# Reading a minibinder's interface with a TF-B3 domain

The target is a TF-B3 domain-containing protein from Phaseoleae.

Target sequence: MHASVDDEEEEGDESGELLPREFQKKIQDLNGCEVKFVTKKKLFSTDLNPKHARLSIPPTKIANRFLSQTEESSLEEGIRENGKLVGLSVTVLDPSLKEYKMSLKKWKMEKSNVYNLTKGWNQIVRHNDLQLHQTLQLWSFRVSSQLCFALVKI

Starting minibinder: MKELKILNDLKDFLSFLRKFLKYLKGEGSIDYEEAFEKTSLVADMFYYFSEEFKGRKLTEEEKEKFKEAFKLSKAIFKKFEKLEKKYEEKEENQ

Computed backbone of the complex, before any changes:
């Protein structure tokens, strides 16, 4: 283990959180930019219940805004296929750096928004053996202006 | 500042809870998938506030609003449970 000084930089943002090196390299390989820490999410039983099949991102700890105005407007109107709300397509890197195509949905409250990541969440849970009360960091980044996320297990 | 944000978010959650409970009690049709997702959100948000208030001395306003959130969340879970049973009965009979 190299606990001593490693000259390689971890990418940080205004919140003071640091993105691990392996994620920085993966995002660079994808030509990603605009890396921002979004929030920490402690996994609750509802996130791990296969019937729910989603990661919930509550508004109360979002450190940085991650949506463009165009994306916010689209989520506000509701992105639908065959009349069914399907949300915004996003790429997500799981804790093992595997890429998933997921959907971001928005649920409005009076003054704030709650976001859900759906489609493929149960696979991420199984692949990474995610457990109750584990904490994930959510980071956002952009690849050719397309919104992406990274999930870092801490 | 952090305590003020948590209280403001709790007030916003209460407003959501009141609106959603009215929706579940209403005579209009209910979109089951939407109701399921929102009920799941209610559970998650309630757990979040429970964790934030754990081991902390609460103000009287925080106590009052958290008690109300608990009461509304319980009512929502009870209403959704009835809706879920009806939905499951339809699937079994089809």

Every structure and binding outcome here is a computed prediction, and none has been measured.

## Helices 1 and 2 across the target's surface

The first variant changes E to D at position 33 and Y to H at position 48, both in binder helix 2. E33 rests against target K84, while Y48 contacts target F44, T60 and K61 and hydrogen-bonds to T60. Do these replacements do anything to predicted binding?

Prediction: Not really, so the starting design remains the baseline. D33 only grazes K84. H48 keeps the T60 bond and lies against P58 and K61, suggesting that a smaller polar ring can serve here.

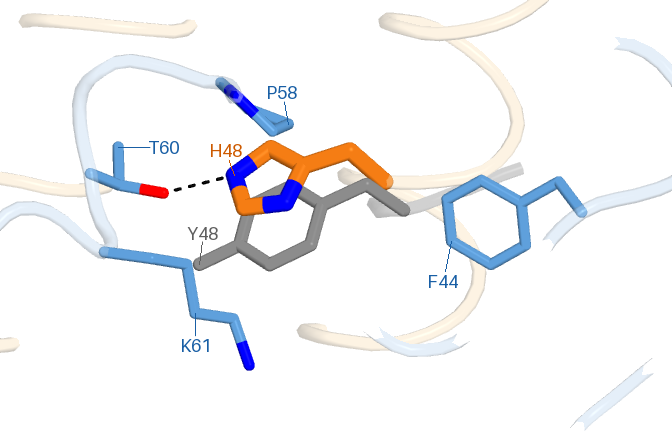
Y to H at position 48 near target F44, P58, T60 and K61, with the old side chain gray, the new one orange and target residues blue. In every panel, a dashed line is a polar contact in that particular model; the text goes by what most predictions agree on, which may be fewer bonds.

This variant changes D to Q at position 12 and A to F at position 43. D12, in helix 1, hydrogen-bonds to the target's E110–S112 backbone and the S112 side chain; A43 just brushes target T46. True or false: variant and baseline bind about equally?

Prediction: False; the variant binds far worse and has no reliably modelled placement. A short carboxylate suits a loop's backbone NH groups, which neutral Q may grip poorly. F43 could also crowd the interface.

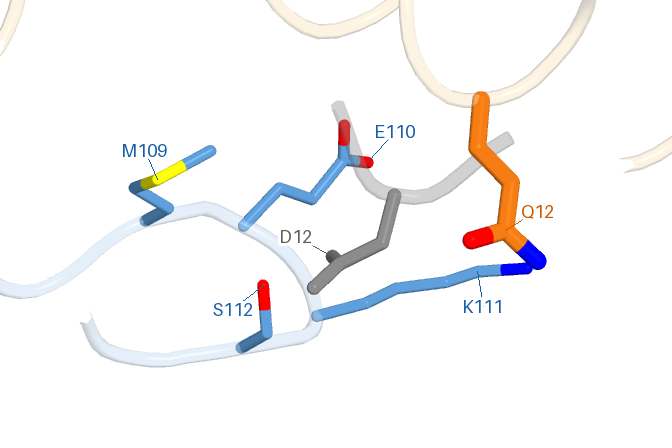
D to Q at position 12, with target M109, E110, K111 and S112.

Binder E37 forms a salt bridge with target K105 and leans on W107, while E84, in helix 3, pairs with target K51. Is a variant with E to Q at position 37 and E to S at position 84 worth pursuing?

Prediction: Not for binding, which is about unchanged, so the baseline stays. Q37 keeps W107 and hydrogen-bonds to target N116, while S84 makes no lasting contact. Binder D31 gains a salt bridge with target R80. The lost bridges appear dispensable or compensated.

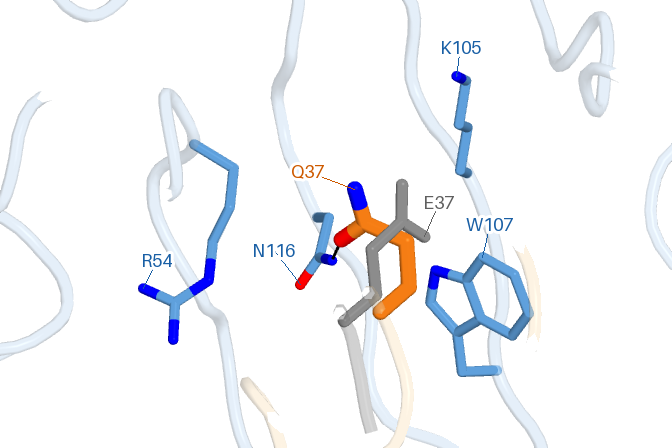
E to Q at position 37, with target R54, K105, W107 and N116.

Binder D44 touches target F44 and S56 and hydrogen-bonds to T46, close to the like-charged D47. E33 lies against target K84. If E to Y at position 33 and D to K at position 44 were the only differences from the baseline, would binding remain the same?

Prediction: No, it would fall sharply, and the model cannot place the binder with confidence. Long, positive K44 may fit poorly near target K41 and R54, though Y33 could share the blame.

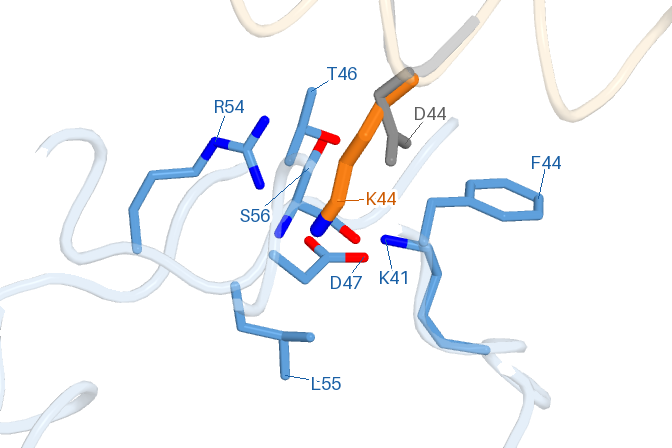
D to K at position 44, overlaid on the earlier pose, with target K41, F44, D47 and R54.

Here the replacements are D to W at position 12 and D to Y at position 44, the binder aspartates that meet the target's E110–S112 loop and its F44, T46 and S56, respectively. Do they affect binding at all?

Prediction: Yes, they weaken it greatly, leaving no trustworthy pose. W cannot reproduce the carboxylate's hydrogen bonds to the loop, and either large ring may be too bulky for its site.

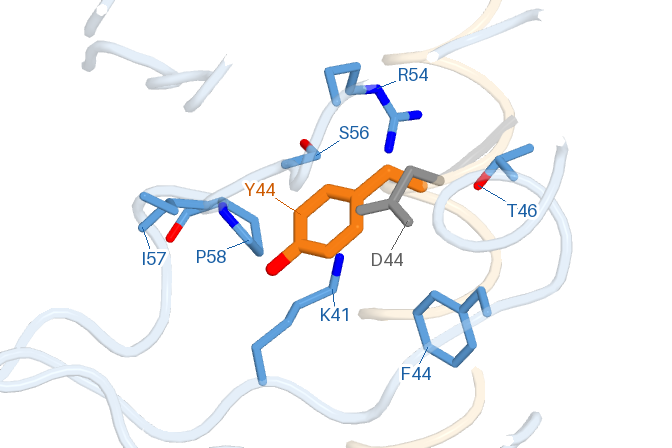
D to Y at position 44, overlaid on the earlier pose, with target F44, T46, R54 and S56.

This variant changes F to D at position 36, Y to I at position 47 and Y to E at position 48. Binder F36 lies against target K51 and H52, both tyrosines touch target F44, and Y48 also reaches T60 and K61. True or false: it binds about as well as the baseline?

Prediction: False; it binds worse, and its placement is uncertain. Removing these rings together probably costs packing surface, but no single replacement can be blamed.

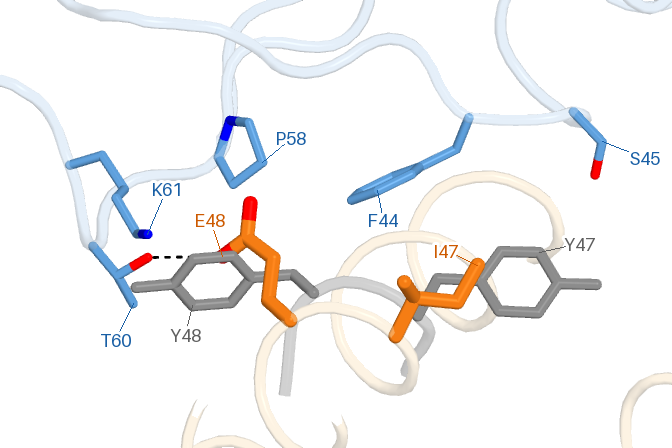
Y to E at position 48 and Y to I at position 47, with target F44, S45, T60 and K61.

## Around target F44, R54 and S56

Binder L21, in helix 1, has no lasting target contact, while D44 sits against target F44 and S56, near acidic D47. Is a variant with L to Y at position 21 and D to H at position 44 worth pursuing?

Prediction: Yes, it binds better and becomes the baseline. H44 touches F44, S56 and V114 and hydrogen-bonds to K41, while binder E37 gains a salt bridge with target R80. Y21 stays off the target. The likelier contributor is H44, a compact ring that adds packing and removes the charge conflict with D47.

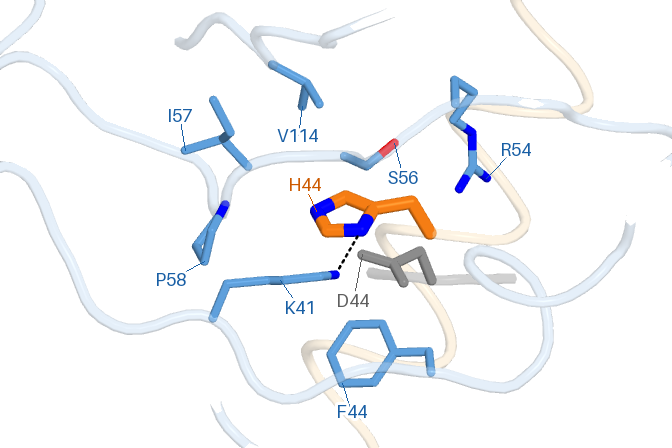
D to H at position 44, with target K41, F44, S56 and V114.

Binder H44 now contacts target K41, F44, S56 and V114, whereas E68, in helix 3, makes no regular contact. With H to D at position 44 and E to Y at position 68 as the only differences, would binding stay the same?

Prediction: No, it would decrease. D44 bonds to T46 and S56 and pairs with R54, but loses F44 and V114 and again approaches D47. Y68 remains off the target. Since Y21 is still present, this supports a preference for H44, even over a residue that makes a salt bridge.

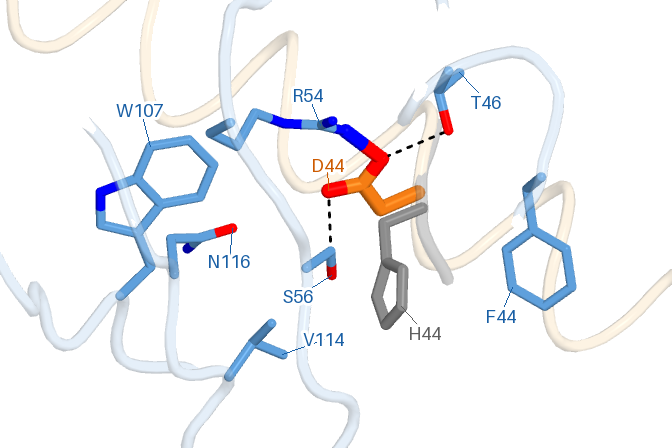
H to D at position 44, with target F44, T46, R54, S56 and V114.

The next variant changes D to A at position 12, F to G at position 36 and S to G at position 40. D12 holds the target's K111–S112 backbone, F36 skims target K51 and H52, and S40 hydrogen-bonds to target H52 and R54. Does this trimming alter binding?

Prediction: Yes, it weakens it severely, and no dependable pose emerges. The side-chain hydrogen bonds of D12 and S40 become impossible, and the glycines may also loosen helix 2.

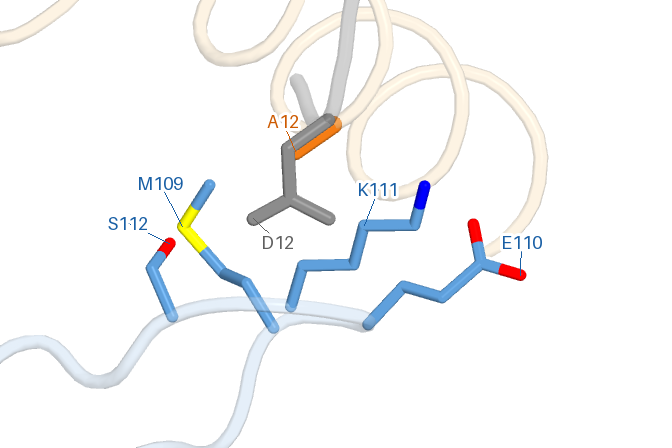
D to A at position 12, with target M109, E110, K111 and S112.

Binder S40 bonds to target H52 and R54 beside W107, and M45 nestles against target P59, M109 and V114. True or false: S to H at position 40 with M to L at position 45 leaves binding about equal?

Prediction: False; the variant binds far worse, with no convincing placement. H may be too large for the serine's niche, and branched L may fit less well than flexible M.

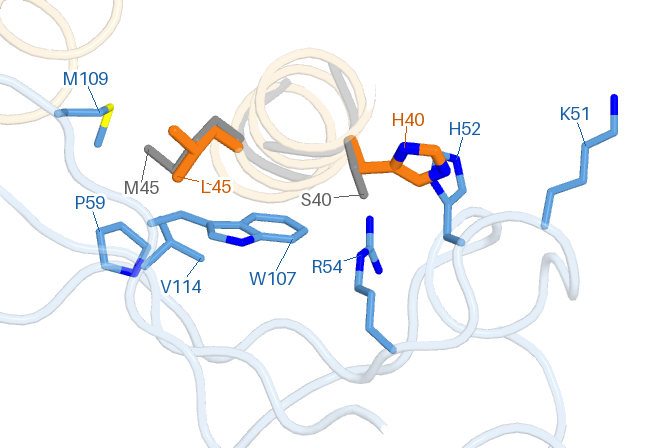
S to H at position 40 and M to L at position 45, overlaid on the earlier pose, with target H52, R54, W107 and M109.

## The target's F44–T46 segment and W107 surface

Binder Y47 rests on target F44 and T46, while K74, in helix 3, has no persistent contact. Is a variant with Y to E at position 47 and K to I at position 74 worth pursuing?

Prediction: Yes, binding improves, and this becomes the baseline. E47 keeps F44 and hydrogen-bonds to the backbone and side chains of target S45 and T46, although binder H44 loses its K41 bond. I74 stays clear of the target. The carboxylate plausibly caps the start of a short target helix, where backbone NH groups are exposed.

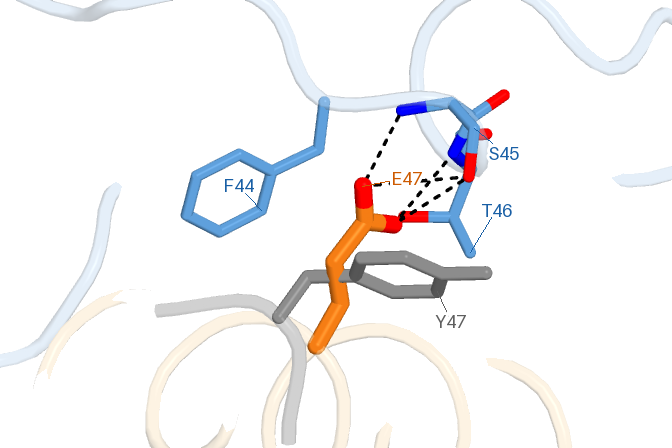
Y to E at position 47, with target F44, S45 and T46.

This variant changes H to R at position 44, Y to N at position 48 and E to R at position 51. H44 contacts target F44, S56, P58 and V114; Y48 touches F44 and P58 and bonds to T60; E51 pairs with target K42. Would binding remain the same?

Prediction: No, it would drop steeply, and the pose is unresolved. R51 would put a positive charge by K42, R44 may be too long, and N48 offers no ring to F44. Any of these could contribute.

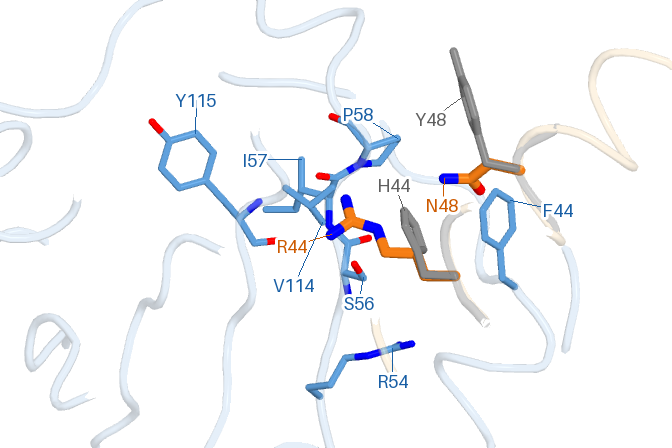
H to R at position 44 and Y to N at position 48, overlaid on the earlier pose, with target F44, R54, S56 and P58.

Binder S40 hydrogen-bonds to target H52 and R54, and L41 sits against target W107 and V114. Do S to G at position 40 and L to M at position 41 do anything to binding?

Prediction: Yes, they weaken it. M41 keeps the leucine's partners, but G40 only grazes T46, H52 and R54, and binder E37 loses its bridge to target R80. The missing serine hydroxyl is the likelier cause.

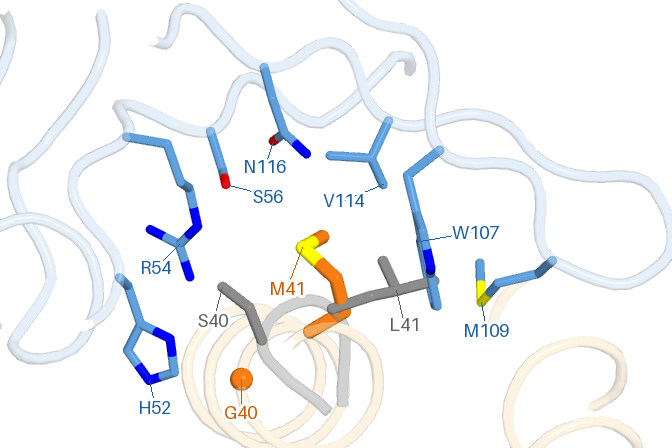
L to M at position 41 and S to G at position 40, with target H52, R54, W107 and V114.

Here the replacements are F to L at position 13, E to L at position 34 and E to Y at position 37. F13 touches target M109, E34 touches target R80, and E37 pairs with R80 beside L85 and W107. True or false: variant and baseline bind about equally?

Prediction: False; the variant binds far worse. L13 hardly reaches M109, L34 meets E77 and W107, and Y37 keeps L85 and W107. Binder D31 and E33 now pair with R80, and Q37 was tolerated earlier, so the lost bridge alone is an unconvincing explanation. Poorer packing may contribute.

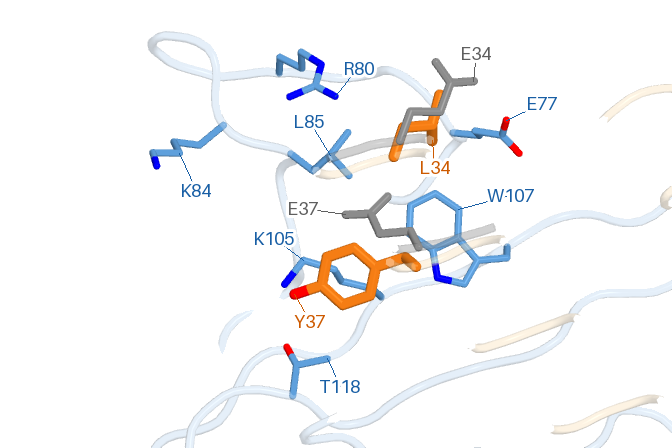
E to Y at position 37 and E to L at position 34, with target E77, R80, L85 and W107.

## Helix 2 beside target F44 and V114

This variant changes D to E at position 31, H to D at position 44 and M to A at position 45. D31, in a binder loop, skims target G83; H44 contacts target F44, S56, P58 and V114; M45 touches target P59, M109 and V114. Is it worth pursuing?

Prediction: No, it binds worse. Neither E31 nor A45 holds a target contact, and D44 again pairs with R54 while sitting near D47. Lost packing at V114 and that charge conflict probably both matter.

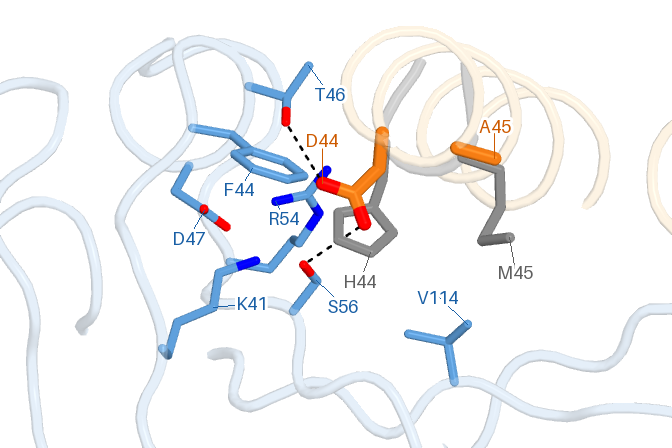
H to D at position 44 and M to A at position 45, with target F44, D47, R54 and V114.

Binder Y23 and L24, in helix 1, have no lasting target contacts, while Y48 touches target F44 and P58 and bonds to T60. With Y to K at position 23, L to V at position 24 and Y to H at position 48, would binding remain the same?

Prediction: No, it would increase, making this the baseline. K23 and V24 stay off the target, H48 retains only F44, and binder A43 settles against target T46. These contacts do not explain the gain, and H48 appeared earlier in a neutral variant.

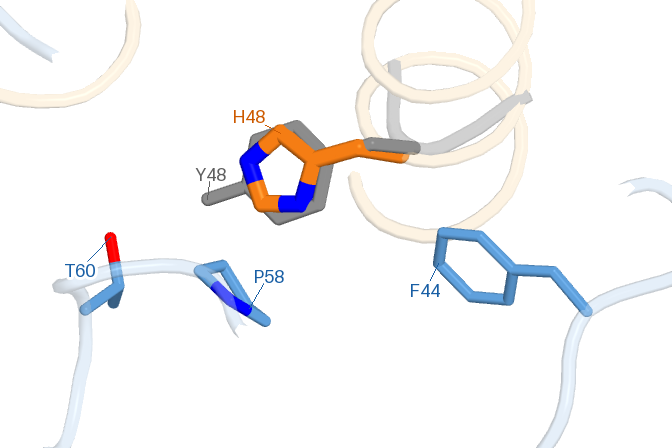
Y to H at position 48, with target F44, P58 and T60.

Binder S40 bonds to target H52 and R54, and H44 lies against target F44, S56 and V114. Do S to G at position 40 and H to D at position 44 change binding?

Prediction: Yes, they weaken it greatly. G40 loses its hydrogen bonds, and D44 gives up V114 and neighbors D47, despite pairing with R54. Both replacements appeared separately in weaker variants, so their costs may add up.

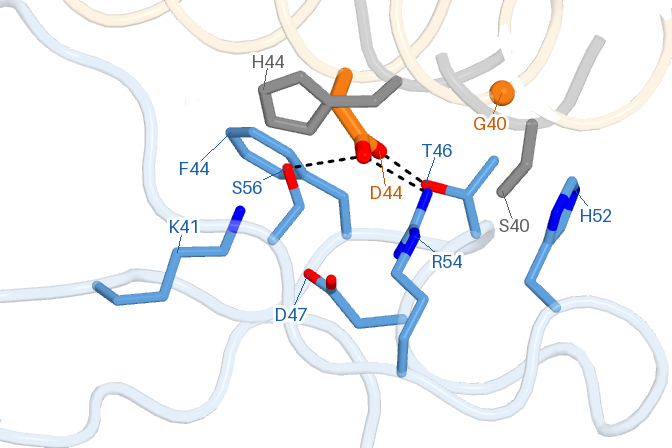
H to D at position 44 and S to G at position 40, with target D47, H52, R54 and S56.

## What the predictions favor

The best design carries Y21, K23, V24, H44, E47, H48 and I74. It is predicted to bind far better than the start, with a confidently modelled interface.

Final minibinder: MKELKILNDLKDFLSFLRKFYKKVKGEGSIDYEEAFEKTSLVAHMFEHFSEEFKGRKLTEEEKEKFKEAFKLSIAIFKKFEKLEKKYEEKEENQ

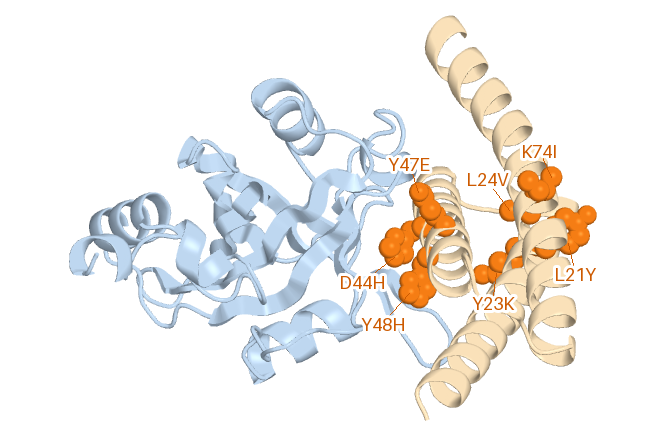
The final complex, with the target pale blue, the binder pale orange and side chains that differ from the start as orange spheres.

Because replacements always came in groups, individual preferences are inferred. The predictions favor acidic binder residues facing exposed target backbone: D12 at the E110–S112 loop and E47 at S45 and T46. Between them, small, polar S40 bonds to target H52 and R54, and compact H44 fits against target F44, S56 and V114.

Hydrophobic binder residues F13, F16, L41 and M45 cover the target's W107, M109 and V114. Around the edges, binder K19, E37 and E51 pair with target E110, R80 and K42, respectively, though position 37 also tolerated Q. Position 48 accepts either Y or H beside target F44.

The predictions argue against replacing D12, removing or enlarging the side chain of S40, and stripping hydrophobic contacts. At position 44, they disfavor both an acid beside target D47 and the longer K, R or Y.